# Minibinder replacements against a RES family NAD+ phosphorylase

The target is a RES family NAD+ phosphorylase from Gemmatimonadota.

Target sequence: MKPLWRVFPWDPNSPDGAPFSLRYVPPPGKQTKGRFDLGTVPVLYLAETPEHAVAELLRPFTGQRITAAHLLGAGHPLPLVSVTLPPELAAGIADLTDPAVLLRYGISPDALASRDRVRTQAISRSLHTAELLGFRWWSALSGDWHAIVLFLDRVPMARLGHGEPEPLSLAHPAVLDAAHALNISI

Starting binder: SEEDEEEKKRLVKEFAKEVLEALLEENGGDINPEIDEDLLEKLKDLAIILWRDYRAENDPNWGFVDDDISPVEVIDRTVEEVIKLLKKR

Backbone model:
């Protein structure tokens, strides 16, 4: 399986499972603002490429200049990390880029592409009700980029493989690639 | 929404206070009367760091969350507020 990617706020001294650690999961009720957040069920968003993960971080600054400050969180450079989904779980991931899958789950493409979070969160809720482990969809940032959303009640963080977190810098290849894609100057 | 606008105002007020305190601590309490490009860039970097810390506290899915509150707006308004506070000194 190809690795997936995320950026997260990390304190290397934080115990695993605690805030600012690799496997931290926020308590119920904290995830309400994400496009596919469920509130009480924790979700994890992953990119299929490292530059996409960084681009999601830098998105608000599209077309602007960034400094090293844009790459900090919790007093440290934000890290990029690879994430591996066990292959036996892949069948539980619905690919929403496939029109047949959209038809199967009764998903309107217009609702899925909506900027209205109520509509997109309702889709996530219906897929969770359908007993899926997660789903795949494309990014609004680029038609070449795809994200995976995992329902962490069904795919606990302990089931995922992780590489070594890599602190981001303005020279990091994923940052350079993301900046190029977003017309960000350094 | 009115709730988002109230939250923006709260963040700007808090961040401006924190940026000003950080600036004064670095300068040993000295007041810098000159507003130049170097100071403006430093104020912006400090505001960005505070916004990143605010987001980091509550969101391990950093970067995939659409912000109801514009980070650029909060950062810019924070810098403006700090400049106003510096001119009062």
């Amino acid at each position: 399986m190809k690795p997936l990617w995320r950026v997260f706020p990390w304190d290397p001294n934080s115990p695993d499972g605690a805030p600012f650690s690799l496997r931290y999961v926020p308590p119920p009720g904290k995830q309400t603002k994400g496009r596919f957040d469920l509130g009480t069920v924790p979700v994890l968003y992953l990119a299929e490429t490292p530059e996409h993960a960084v681009a999601e971080l830098l998105r608000p600054f599209t077309g602007q200049r960034i400094t090293a400050a844009h790459l900090l969180g919790a007093g440290h450079p934000l890290p990029l990390v690879s994430v591996t989904l066990p292959p036996e779980l892949a069948a539980g991931i619905a690919d929403l880029t496939d029109p047949a899958v959209l038809l199967r789950y009764g998903i309107s493409p217009d609702a899925l592409a909506s900027r209205d979070r109520v509509r997109t969160q309702a889709i996530s809720r219906s897929l969770h009700t359908a007993e899926l482990l997660g789903f795949r969809w494309w990014s609004a940032l680029s038609g070449d980029w795809h994200a995976i959303v995992l329902f962490l009640d069904r795919v606990p963080m302990a089931r995922l493989g992780h590489g070594e977190p890599e602190p981001l810098s303005l020279a990091h290849p994923a940052v350079l690639d993301a900046a190029h894609a977003l017309n960000i100057s350094i | 929404s009115e709730e988002d606008e109230e939250e923006k105002k709260r963040l700007v007020k808090e961040f401006a206070k924190e940026v000003l305190e950080a600036l004064l601590e670095e300068n040993g309490g000295d007041i810098n009367p000159e507003i130049d490009e170097d100071l403006l860039e430093k104020l912006k970097d400090l505001a960005i760091i505070l916004w990143r810390d605010y987001r980091a506290e509550n969101d391990p899915n950093w970067g995939f969350v659409d912000d109801d509150i514009s980070p650029v707006e909060v950062i810019d308004r924070t810098v403006e507020e700090v400049i106003k506070l510096l001119k009062k000194r």

Nothing here is measured; every structure and outcome is a computed prediction.

## The binder's loop and helix 2

Round 1 makes the loop replacements F64Y and D66P. Binder F64 lies against target Y45, L46, A47, E56 and A147, while binder D66 forms a salt bridge with target R59. Predicted binding is about unchanged, so the starting design remains the running best. The tyrosine hydrogen-bonds to the target's A47 backbone and the proline loses the salt bridge; these changes may be minor or may cancel.

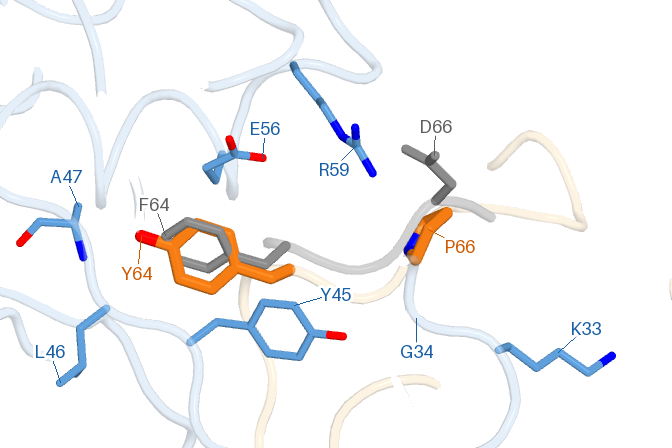
F64Y and D66P, with old side chains gray, new ones orange and target residues, including Y45, A47 and R59, blue. The close-ups each come from a single predicted structure, whose polar contacts are dashed; the text counts only contacts that most of the models share.

Round 2 pairs I48V, where helix 2 meets target A69 and H70, with D66E at the salt bridge to target R59. The pair outperforms the start in silico and becomes the running best. Valine keeps both contacts, while glutamate only grazes target R59 and R115. The contacts do not explain the gain, and neither replacement can take sole credit.

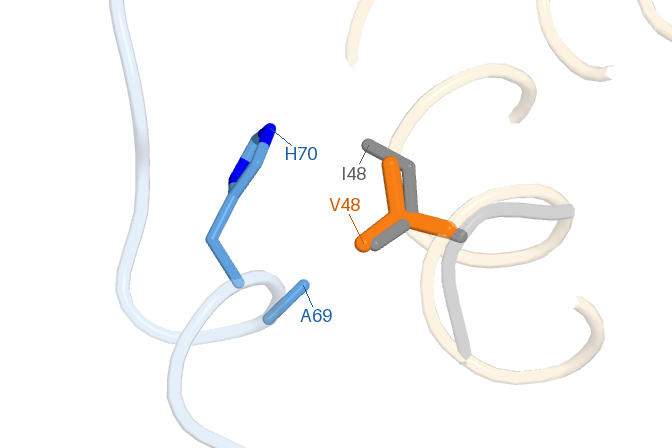
I48V beside target A69 and H70.

Round 3 combines E41I, D45L, V48N and F64I. Binder E41 forms a salt bridge with target R65, the aspartate hydrogen-bonds to target T67, the valine touches target A69 and H70, and the phenylalanine lines the target's Y45 strand. The variant is predicted to bind far more weakly and is dropped. Both polar links vanish, the binder shifts, and its I49 leaves target A69 and L72. Helix 2 has probably lost several anchors at once.

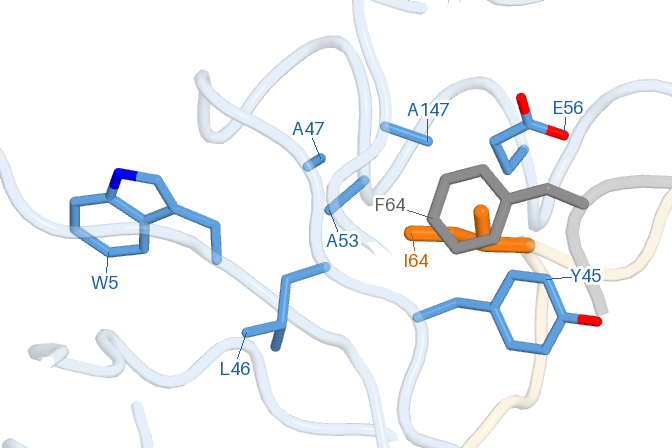
F64I among target Y45, L46, A47 and E56.

Round 4 tries W62I alone, replacing a loop tryptophan that touches target P9, L57 and L78. This is predicted to strengthen binding and is carried forward. Isoleucine keeps those partners and adds target V7 and F8, while the backbone of binder P60 gains a hydrogen bond to target R6. A smaller aliphatic side chain seems to fit this hydrophobic patch better than a broad, rigid ring.

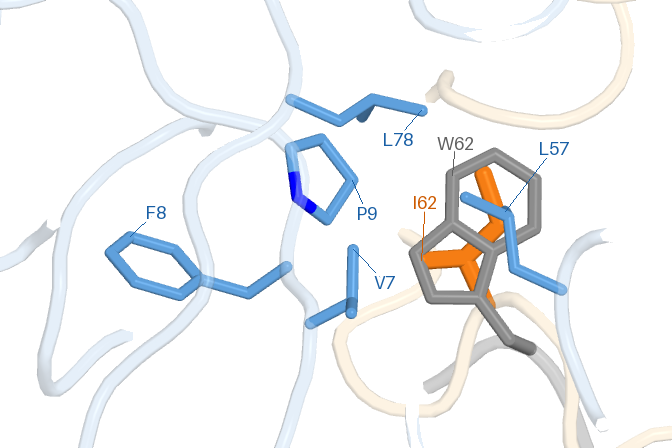
W62I with target V7, F8, P9, L57 and L78.

Round 5 introduces N32D, R52Y, D59G and N61P. Binder R52, on helix 2, hydrogen-bonds to the target backbone at L57 and H70, as the loop's N61 does at target V43 and Y45; the other two make little or no contact. The set underperforms the running best by a wide margin in silico and is discarded. Tyrosine loses the bond to target H70, and proline, having no hydrogen-bond donor, loses both of the asparagine's. Those missing bonds plausibly contribute.

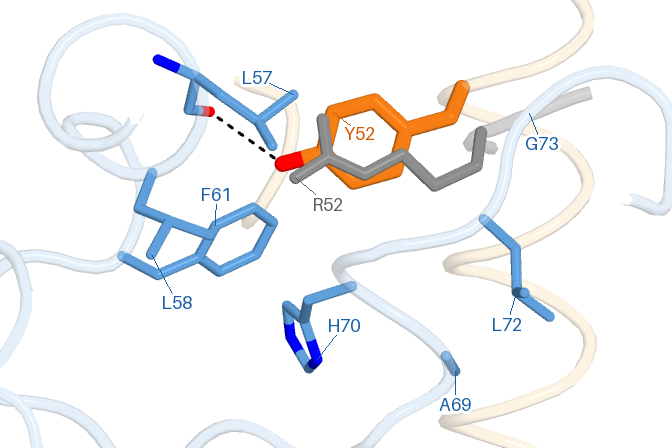
R52Y near target L57, F61, H70 and L72.

Round 6 makes K44R, I49L and E57R in helix 2 and F64L in the loop. The lysine and glutamate scarcely reach the target, the isoleucine rests on target A69 and L72, and the phenylalanine meets the target's Y45 strand and E56. Together the replacements are predicted to destabilize the complex, and none is kept. Both leucines retain their partners, and binder R44 hydrogen-bonds to target Q64 and R65. However, binder V65 leaves target K33 and G34, and binder D59 nears the like-charged target D37, so a disturbed loop may be responsible.

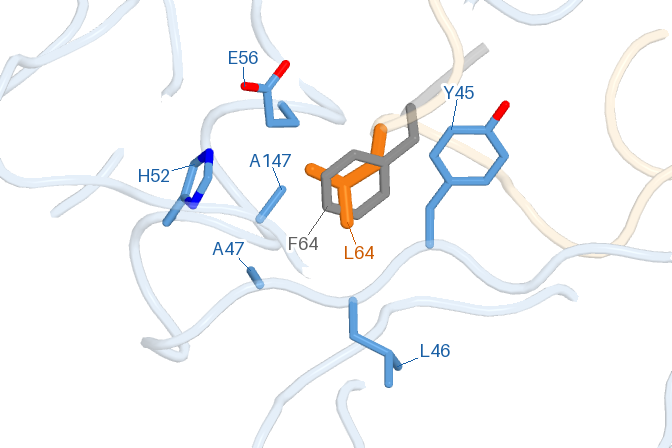
F64L among target Y45, L46, A47 and E56.

Round 7 tests V48T, at the contact with target A69 and H70. It performs about the same in silico, and valine stays. Threonine touches the same residues, suggesting that a small branched side chain serves here even with a hydroxyl.

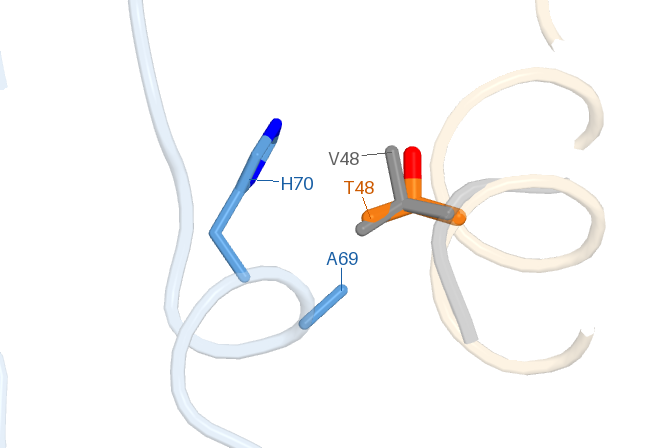
V48T beside target A69 and H70.

## Around target L57, P60 and F20

Round 8 brings R52Q, N61Q, I62M and D67E. The arginine bonds to the target backbone at L57 and H70, and the asparagine at V43 and Y45. The isoleucine occupies the patch around target P9, and the aspartate skims target P60. The design is predicted to bind more tightly and becomes the running best.

Binder Q52 now bonds to the backbone of target H70 and L72, while binder R55 takes over the bond to target L57. Binder Q61 and M62 preserve their predecessors' contacts, and binder E67 settles against target P60. Sharing backbone bonds between two helix residues may help, though no replacement is isolated.

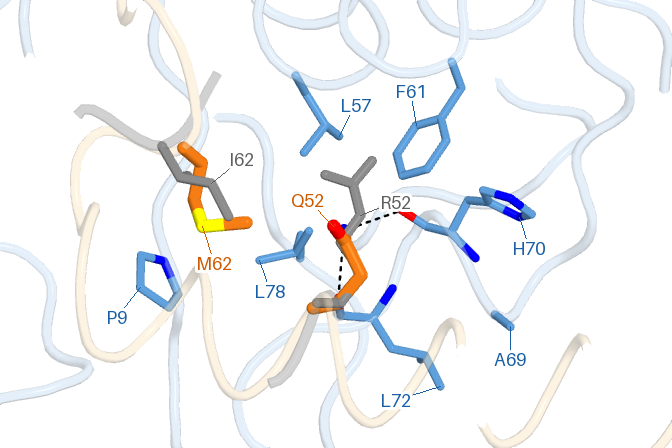
R52Q and I62M with target P9, L57, H70, L72 and L78.

Round 9 makes P71A in helix 3, where the proline touches target P60 and F61. Predicted binding holds level, and the running best stands. Alanine keeps only target F61, so the ring's additional contact appears dispensable.

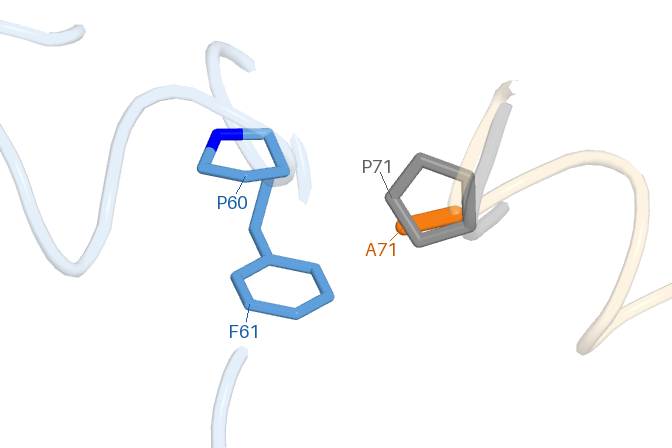
P71A next to target P60 and F61.

Round 10 combines K44Y, Q52V, E57V and D68Q. The glutamine bonds to the backbone of target H70 and L72, and the loop aspartate forms a salt bridge with target R117. The lysine and glutamate brush target R65 and F20, respectively. The combination is predicted to weaken binding and is set aside. Binder V57 gains contact with target F20, but the glutamine's bonds and the salt bridge disappear, and binder D45 releases target T67. The polar losses probably outweigh the new packing.

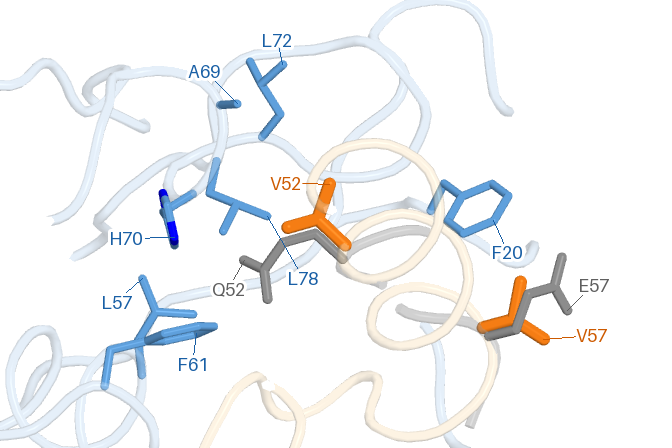
Q52V and E57V with target F20, H70 and L72.

Round 11 tries E57L alone, at the helix 2 glutamate that just reaches target F20. The modelled complex is about as stable as before, so glutamate remains. Leucine sits against the ring, but hydrophobic contact here seems to add little.

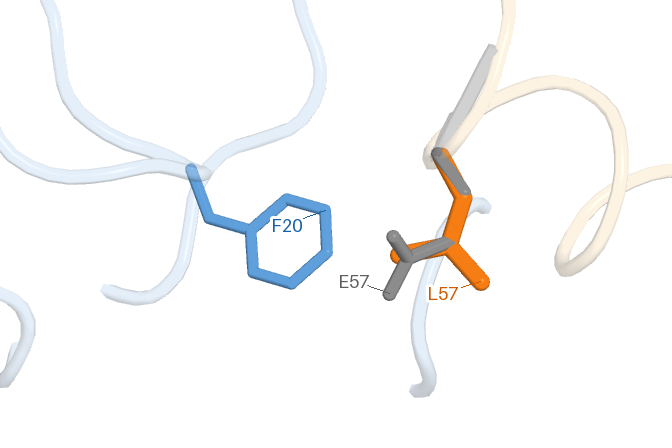
E57L beside target F20.

## The target's Y45 strand and R65 loop

Round 12 makes F64N, removing a ring that touches target Y45, A47, E56 and A147. The variant roughly matches the running best in silico and is not adopted. Asparagine still meets target Y45 and E56, and its backbone gains a hydrogen bond to that of target R35. This may offset the lost packing, and it suggests the ring is not essential.

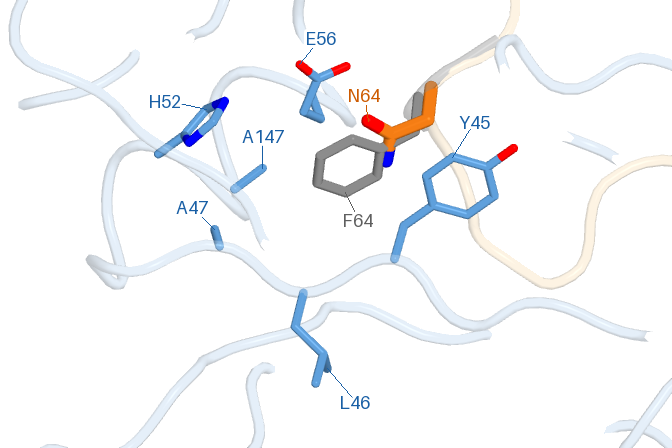
F64N among target Y45, A47, E56 and A147.

Round 13 applies E41F and D45N to the helix 2 residues linked to target R65 and T67. Little changes in predicted binding, and neither is retained. Phenylalanine trades the salt bridge for contact with target T67, while asparagine preserves the aspartate's hydrogen bond. Neither negative charge appears necessary in this pairing.

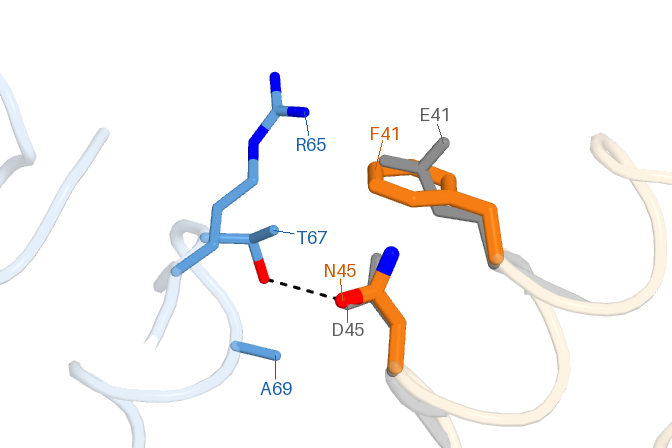
D45N and E41F with target R65, T67 and A69.

Round 14 introduces V48Y, R55I, P60W and V65Y. In that order, the old residues touch target A69 and H70, bond to the target's L57 backbone, rest on target Y24, and meet target K33 and G34. The set is predicted to destabilize the complex severely and is rejected. Binder Y48 and W60 reach additional target residues, but binder I55 has no steady partner, binder I49 loses its packing, and binder Q52 loses its bond to target H70. Added bulk and the missing arginine may together unseat helix 2.

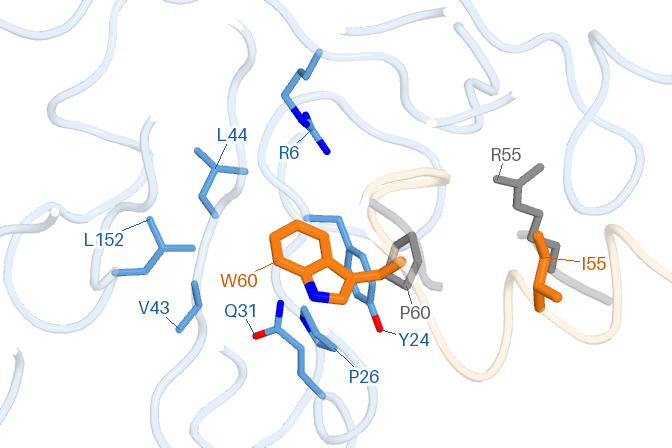
P60W and R55I, with target Y24, P26, Q31, L44 and L152.

Round 15 makes I31E, D59Y, Q61E and I83L. Of the old residues, only binder Q61 steadily engages the target, bonding to its backbone at V43 and Y45. Computed binding stays about even, leaving the running best in place. Binder E61 exchanges those bonds for one to target Q31 and lies near the like-charged target D37, while binder Y59 meets target K33. Gains and losses may balance.

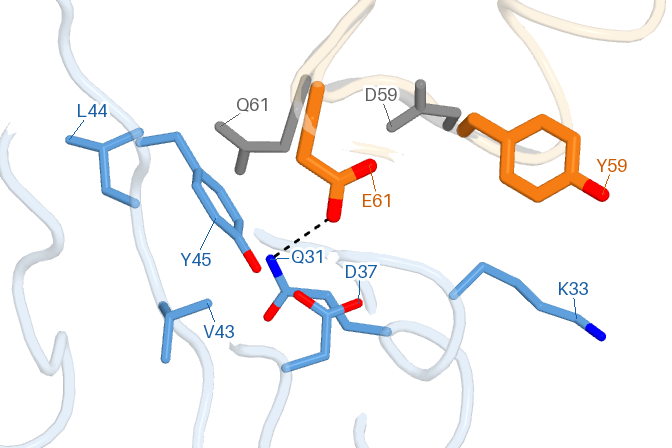
Q61E and D59Y with target Q31, K33, D37, V43 and Y45.

## The whole interface

The overall best is the round 8 design, which carries I48V, R52Q, N61Q, W62M, D66E and D67E relative to the start. It far outperforms the starting binder in silico, and its interface is predicted with confidence.

Final binder: SEEDEEEKKRLVKEFAKEVLEALLEENGGDINPEIDEDLLEKLKDLAVILWQDYRAENDPQMGFVEEDISPVEVIDRTVEEVIKLLKKR

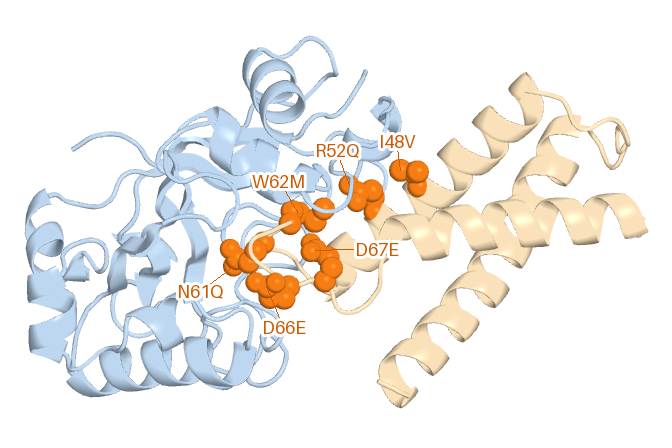
The final complex, with the target pale blue, the binder pale orange and side chains that differ from the start as orange spheres.

In the binder's loop, the predictions favor an aliphatic side chain over tryptophan at position 62, facing target V7, F8, P9, L57 and L78. Isoleucine gives the only gain traced to one replacement, and methionine keeps its contacts. An amide at binder position 61 bonds to the target's Y45 strand, though glutamate is tolerated alongside other changes, and position 64 accepts phenylalanine or asparagine. Acidic residues suit the nearby arginines: in the final model, binder E66 pairs with target R35 and R59, and binder D68 with target R117.

Along binder helix 2, the predictions favor a hydrogen-bonding residue at 45, a small branched one at 48, hydrophobic packing at 49, and glutamine at 52 with arginine at 55 to engage the target backbone. They disfavor combinations that trade these polar anchors for hydrophobic bulk or displace the loop, although every setback involves several replacements, so individual blame is uncertain.